Nanobody substitutions against a Pseudomonadota mobilization protein

The target was a mobilization protein from Pseudomonadota, possibly a single domain of it. The binder was a 126-residue nanobody, numbered sequentially along its chain.

Target sequence: MATLEQQLAELEQKTARLKDKIKKQDTAEKVVIGGMMLAYARKNPNNAKRLLELMQTELREQDLKRVQRAVSELNLVVGNAELASIGNHQGGNYANT

Starting nanobody: QVQLQESGGGLVQAGGSLRLSCAASERIRGKGVMGWFRQGPGKEREFAAAILTRVGLTYYADSVKGRFTISRDNDKNTVYLQMNSLKPDDTAVYYCAASRTPRGELIRSEEGYDYWGQGTQVTVSS

In silico complex, binder last:
């Protein structure tokens, strides 16, 4: 029969492994949701605008610095859609470029 | 607290270009927005363009889309309005405006802005 000290050590190890599993699952879910949101924003300039507006108001300064590539990409999505809208208004051919 | 100073206005022929500048006395920190409104003779002041200072998202009135471009230089606390293909209907006093707490539904509305410049006259002759 294991000593009380051995039983405590085993419970502490099981707890640590479970906490690590929970953390890994949480991280994986964040990656999936983040990827989904970026893909959704790339497909629809209105969604890109909405995500940029959220990033403007909700991100800490340090996190905003880390996502500048995404910010630039989303602004490009919005800008390209604006140019296509103007081209459609003025004769249409530019809408495909 | 924040003071805004416009420059770059003047007289230009239709089809011409002008670049307006608006310098802020201090950085618009946090969730800042800077923009341009204009008031033509006998008309109410209307939205022209705005930019979210942190992420660079731009907004334009339909009447200026494709002709006007708003941009920013955060190092100089300055925004610019590049105005191309100017028309006589663009004749107005152009006001710079700013807020520290932009609300998405108010970005195109005067009530969304707390700080205002004195205005710069733009006159487009035919």
């Amino acid at each position: 029969m294991a000593t009380l000290e051995q039983q405590l050590a085993e419970l502490e190890q099981k707890t640590a492994r479970l906490k690590d599993k929970i953390k890994k699952q949480d991280t994986a879910e964040k990656v999936v949701i983040g990827g989904m949101m970026l893909a959704y924003a790339r497909k629809n300039p209105n969604n890109a605008k909405r995500l940029l507006e959220l990033m403007q108001t909700e991100l800490r300064e340090q996190d905003l610095k880390r996502v500048q590539r995404a910010v630039s990409e989303l602004n490009l999505v919005v800008g390209n859609a604006e140019l296509a809208s103007i081209g459609n208004h003025q004769g249409g051919n530019y809408a495909n470029t | 607290q924040v003071q805004l100073q416009e420059s770059g206005g003047g007289l230009v022929q239709a089809g011409g270009s002008l670049r307006l500048s608006c310098a802020a006395s201090e950085r618009i920190r946090g969730k800042g927005v800077m923009g341009w409104f204009r008031q033509g003779p006998g008309k109410e002041r209307e939205f022209a363009a705005a930019i979210l200072t942190r992420v660079g998202l731009t907004y334009y009135a339909d009447s200026v889309k494709g002709r006007f471009t708003i941009s920013r230089d955060n190092d100089k606390n300055t925004v610019y309005l590049q105005m191309n293909s100017l028309k006589p209907d663009d004749t107005a006093v152009y006001y710079c405006a700013a807020s520290r707490t932009p609300r998405g539904e108010l970005i195109r509305s005067e009530e969304g802005y707390d700080y205002w410049g004195q205005g710069t006259q733009v006159t487009v002759s035919s």

The site was mostly helical, running from target Lys49 to Ile86 and mixing polar and hydrophobic side chains. All structures and effects came from computational prediction, and none was confirmed by experiment. Each mutant was compared with the reference, the best design up to that point.

1. The first mutant had threonine in place of Arg54, in CDR2. The arginine had hydrogen-bonded to target Gln56 and Leu59, lain against Leu64 and formed a salt bridge with Glu61. The mutant ranked lower. It could not be placed reliably on the target, perhaps because threonine was too short to cover this patch.

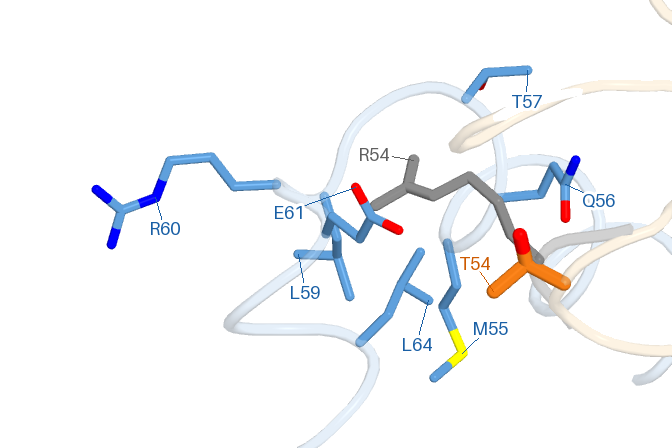
Threonine (orange) in place of Arg54 (gray), with target residues including Gln56, Leu59, Glu61 and Leu64 in blue. Dashes in these pictures mark polar contacts in a single prediction; the text goes by what most predictions agree on, which may be fewer bonds.

2. Aspartate was tried in place of CDR2 Leu52, which rested against target Glu53 and Gln56. Predicted affinity fell sharply. No dependable binding arrangement emerged; losing a hydrophobic side chain and putting a negative charge near Glu53 may both have mattered.

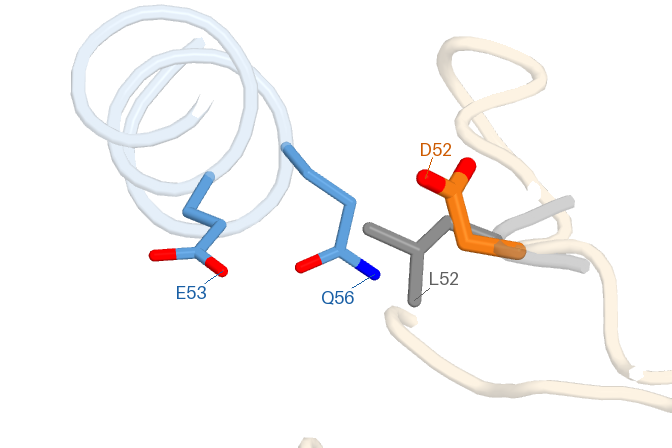
Aspartate in place of binder Leu52, with target Glu53 and Gln56.

3. In CDR3, isoleucine went in place of Gly104, which had no consistent contact with the target. This mutant was superior by the score and became the reference. Ile104 lay against target Glu53, and binder Tyr59 gained contact with target Lys49. The added side chain probably filled unused space at the interface.

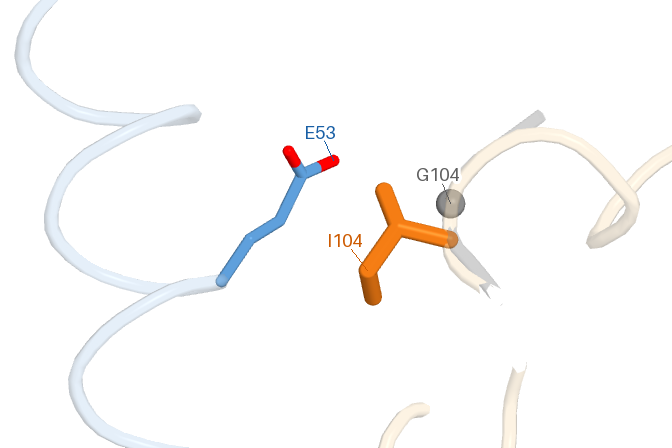
Isoleucine in place of Gly104, with target Glu53.

4. Leucine in place of Arg54 removed the side chain that paired with target Glu61 and hydrogen-bonded to the backbone of Gln56 and Leu59. Predicted affinity rose, and the substitution was carried forward. Leu54 kept its own backbone hydrogen bond to Gln56 and nestled against Gln56, Leu59, Glu61 and Leu64. Alongside the threonine result, this suggested that covering the patch mattered more than charge.

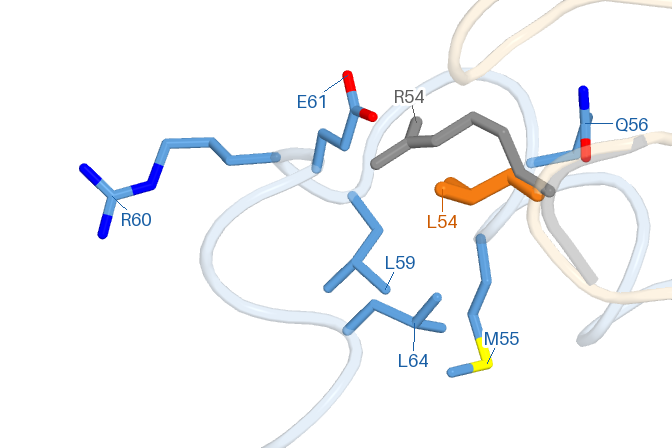
Leucine in place of Arg54, with target Gln56, Leu59, Glu61 and Leu64.

5. Asparagine was put in place of CDR2 Val55, which touched target Leu52, Met55 and Gln56 and made backbone hydrogen bonds to Gln56 and Asn75. The predicted effect was strongly negative. Asn55 hydrogen-bonded to the backbone of target Leu52 and reached Val71, but lost Met55 and Gln56, while binder Leu54 lost its bond to Gln56. A polar amide seemed poorly suited to this largely hydrophobic recess.

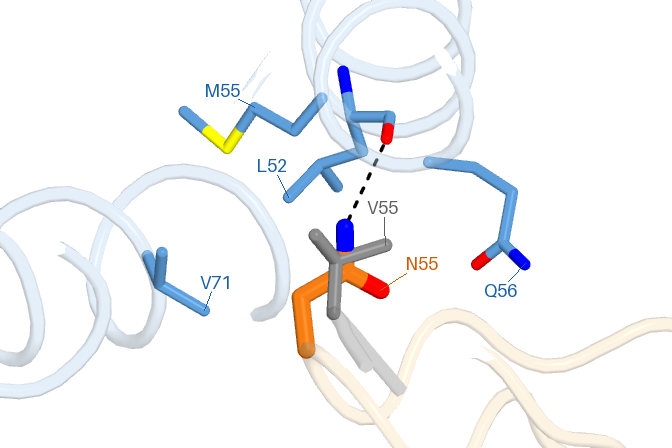
Asparagine in place of Val55, with target Leu52, Met55, Gln56 and Val71.

6. The next mutant carried proline in place of binder Leu52, which in this reference leaned on target Gln56. It ranked far lower. The model found no convincing complex, possibly because proline distorted the start of CDR2 as well as removing the leucine's reach.

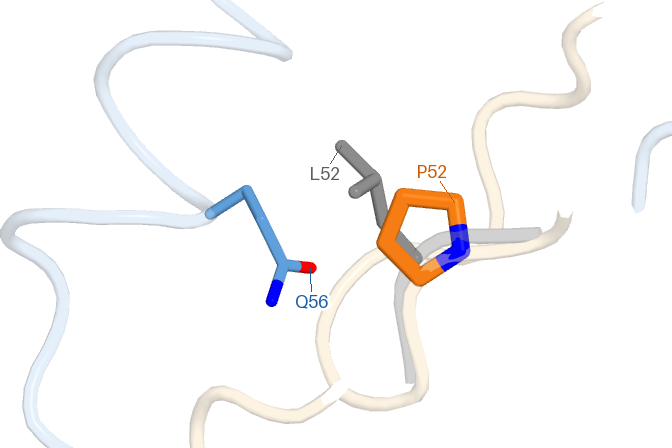
Proline in place of binder Leu52, with target Gln56.

7. Glutamine in place of binder Leu52 offered target Gln56 a polar, uncharged neighbor. The substitution was predicted to be strongly deleterious. Placement was again uncertain, suggesting that charge alone did not explain the aspartate result.

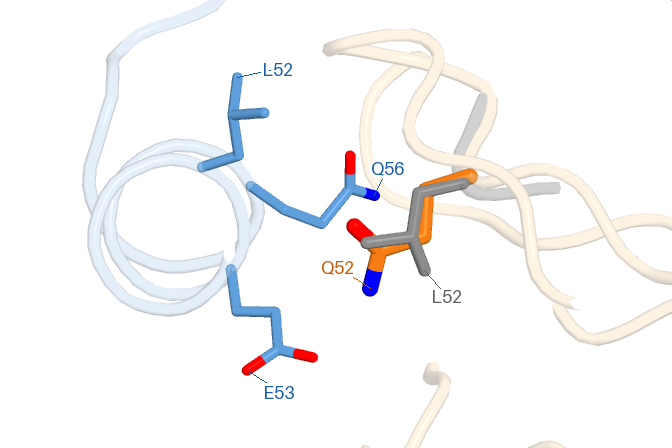
Glutamine in place of binder Leu52, with target Leu52, Glu53 and Gln56.

8. Isoleucine was tested in place of CDR2 Leu57, which sat among target Lys49, Leu52, Glu53 and Val78. The mutant was far inferior by the score. The nanobody shifted on the target, and Ile57 kept those contacts except for Glu53. Branching closer to the backbone probably spoiled a shape-specific fit.

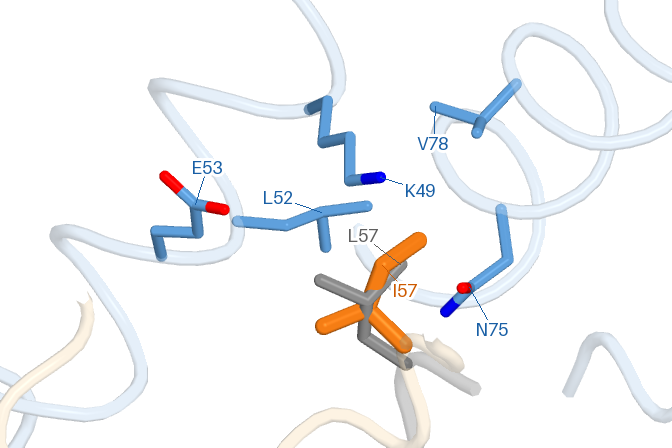
Isoleucine in place of Leu57, with target Lys49, Leu52, Glu53 and Val78.

9. Phenylalanine in place of Leu57 brought an aromatic ring to the same spot among target Lys49, Leu52, Glu53 and Val78. Predicted affinity fell steeply. Phe57 also lacked the Glu53 contact, and binder Tyr59 no longer touched Lys49. Hydrophobicity alone appeared insufficient here.

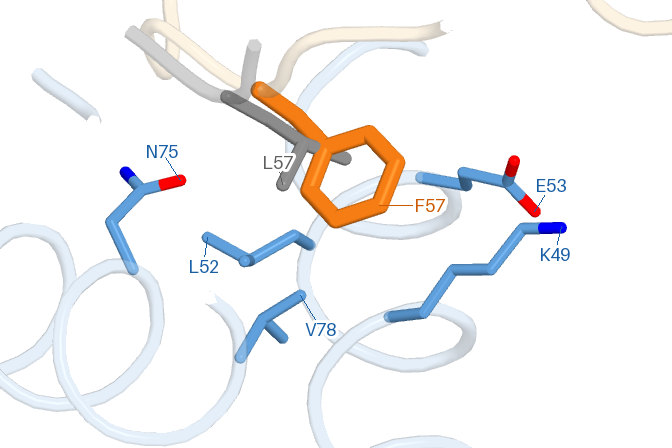
Phenylalanine in place of Leu57, with target Lys49, Leu52, Glu53 and Val78.

10. Leucine went in place of Ile104, which lay against target Glu53. The predicted effect was neutral, so isoleucine stayed. Leu104 touched both Glu53 and Thr57, and either branched shape seemed able to fill the space.

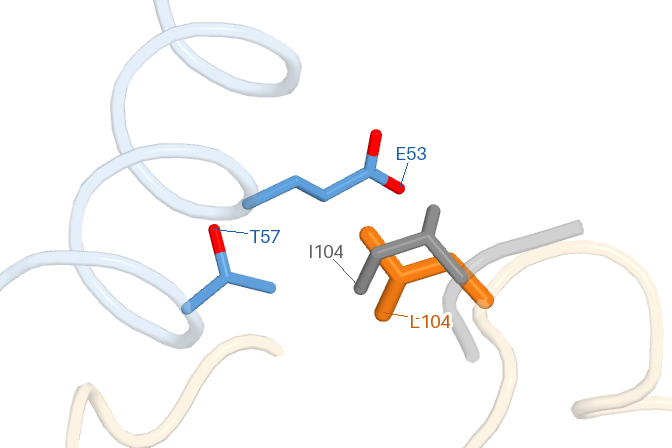
Leucine in place of Ile104, with target Glu53 and Thr57.

11. Isoleucine in place of binder Leu52 changed the branching of the side chain next to target Gln56. This mutant ranked much lower. Ile52 still touched Gln56, so the contacts did not explain the result; leucine's exact shape may have helped support CDR2.

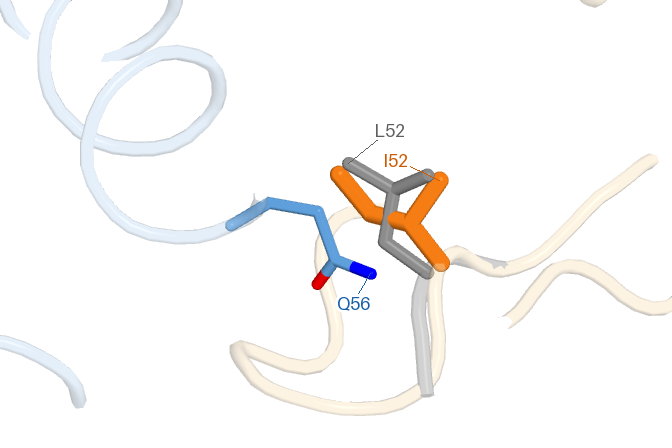
Isoleucine in place of binder Leu52, with target Gln56.

12. Phenylalanine was put in place of Leu54, which covered target Gln56, Leu59, Glu61 and Leu64. Predicted affinity was essentially unchanged, and leucine was retained. Phe54 kept these contacts and added Met55, while binder Lys31 traded target Thr57 for Glu61. The patch apparently had room for a ring without rewarding it.

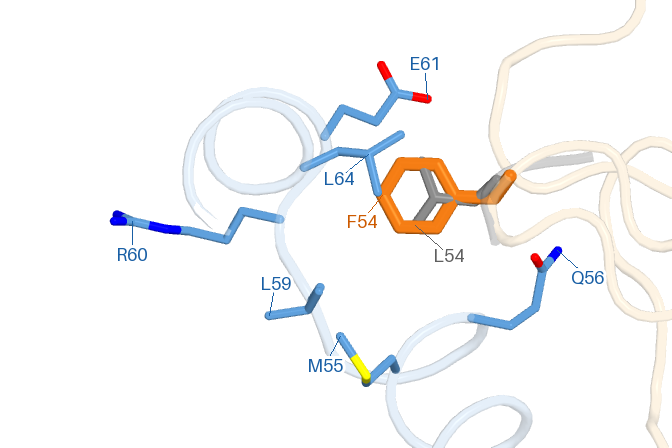
Phenylalanine in place of Leu54, with target Met55, Gln56, Leu59, Glu61 and Leu64.

13. Tyrosine in place of Val55 introduced a large side chain where valine met target Leu52, Met55 and Gln56. The predicted effect was heavily negative. No reliable complex was obtained, plausibly because the recess was too small for the ring.

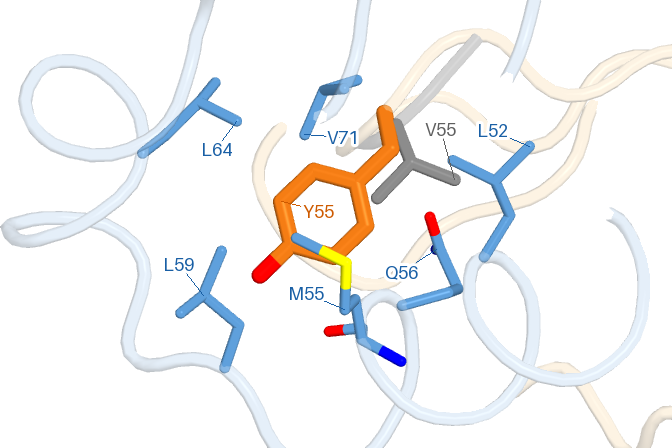
Tyrosine in place of Val55, overlaid on the reference pose, with target Leu52, Met55, Gln56 and Val71.

14. Serine was tried in place of CDR3 Pro102, which only grazed target Gln56. The substitution was predicted to be beneficial, and this mutant became the reference. Ser102 hydrogen-bonded to Gln56, probably turning a marginal contact into a useful one, though added loop flexibility may also have helped.

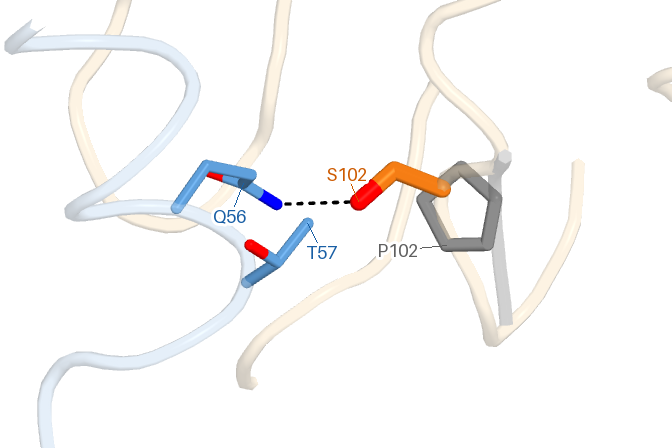
Serine in place of Pro102, with target Gln56 and Thr57.

15. Another mutant had serine in place of CDR3 Glu105, a residue with no persistent target contact. It ranked about level, and glutamate stayed. Ser105 made no lasting contact either, consistent with a position outside the interface.

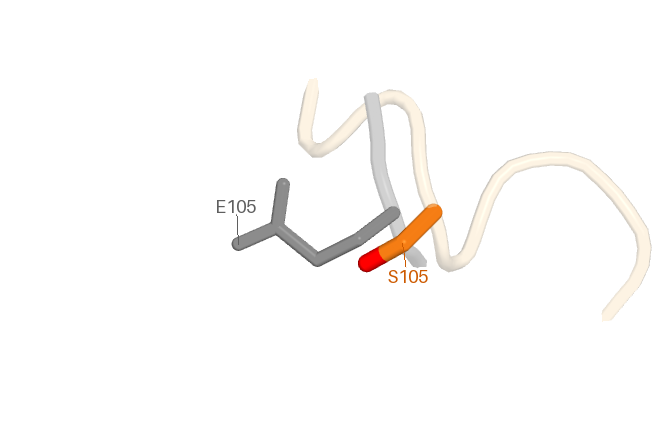
Serine in place of Glu105, with no target residue near enough to draw.

16. Tryptophan went in place of CDR2 Tyr59, which touched target Lys49 and hydrogen-bonded to Glu53. The mutant was much inferior by the score. Trp59 lay against both residues but lacked the hydrogen bond, and a new salt bridge from binder Arg29 to target Glu61 did not compensate. The missing hydroxyl, the larger ring or both were probably responsible.

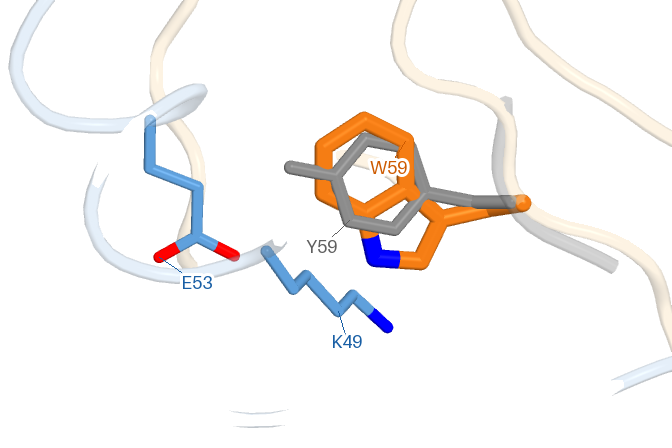
Tryptophan in place of Tyr59, with target Lys49 and Glu53.

17. Isoleucine in place of CDR3 Arg108 removed a positive charge that sat near the like charge of target Lys49. The substitution was predicted to be neutral and was not kept. Ile108 had no regular target contact, and any repulsion it relieved was probably minor.

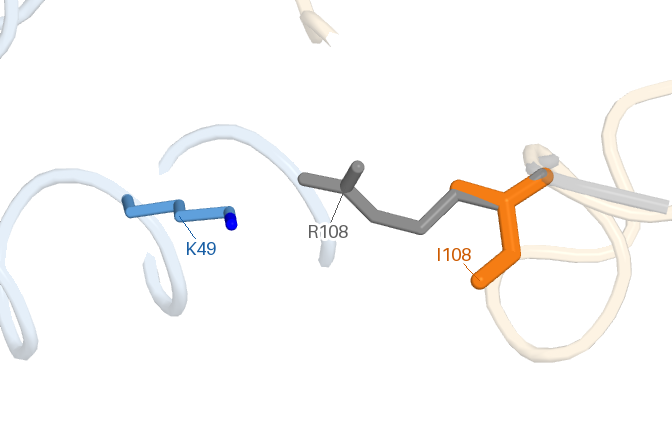
Isoleucine in place of Arg108, with target Lys49.

The best design overall was mutant 14, combining Leu54, Ser102 and Ile104. It ranked far higher than the starting nanobody, and its interface was predicted with moderate confidence.

Final nanobody: QVQLQESGGGLVQAGGSLRLSCAASERIRGKGVMGWFRQGPGKEREFAAAILTLVGLTYYADSVKGRFTISRDNDKNTVYLQMNSLKPDDTAVYYCAASRTSRIELIRSEEGYDYWGQGTQVTVSS

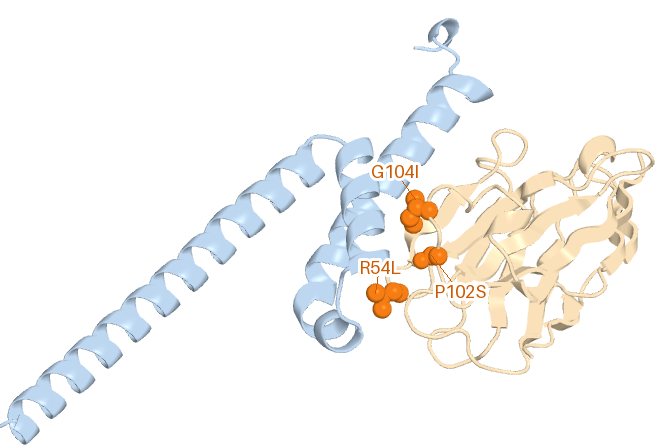
The final complex, with the target pale blue, the nanobody pale orange and side chains that differ from the start as orange spheres.

The predictions favored a closely fitted, largely hydrophobic CDR2 around target Gln56 and Glu53. Binder positions 52 and 57 preferred leucine, with even isoleucine scoring far worse. Position 55 favored the small, nonpolar valine against target Leu52 and Met55, and position 59 favored tyrosine, with its hydrogen bond to Glu53. Position 54 did best with a sizeable hydrophobic side chain, leucine or phenylalanine, against target Gln56, Glu61 and Leu64.

In CDR3, the predictions favored serine at 102 as a hydrogen-bond partner for Gln56 and isoleucine or leucine at 104 against Glu53, while the substitutions at 105 and 108 made little difference. Binder Lys31 and Gly32 also hydrogen-bonded to target Gln56, and Lys65 paired with target Glu82, but these positions were not varied. The changes to avoid, by prediction, were polar residues at binder positions 52 and 55, proline at 52, threonine at 54, altered branching at 52 or 57, and added aromatic bulk at 55, 57 or 59.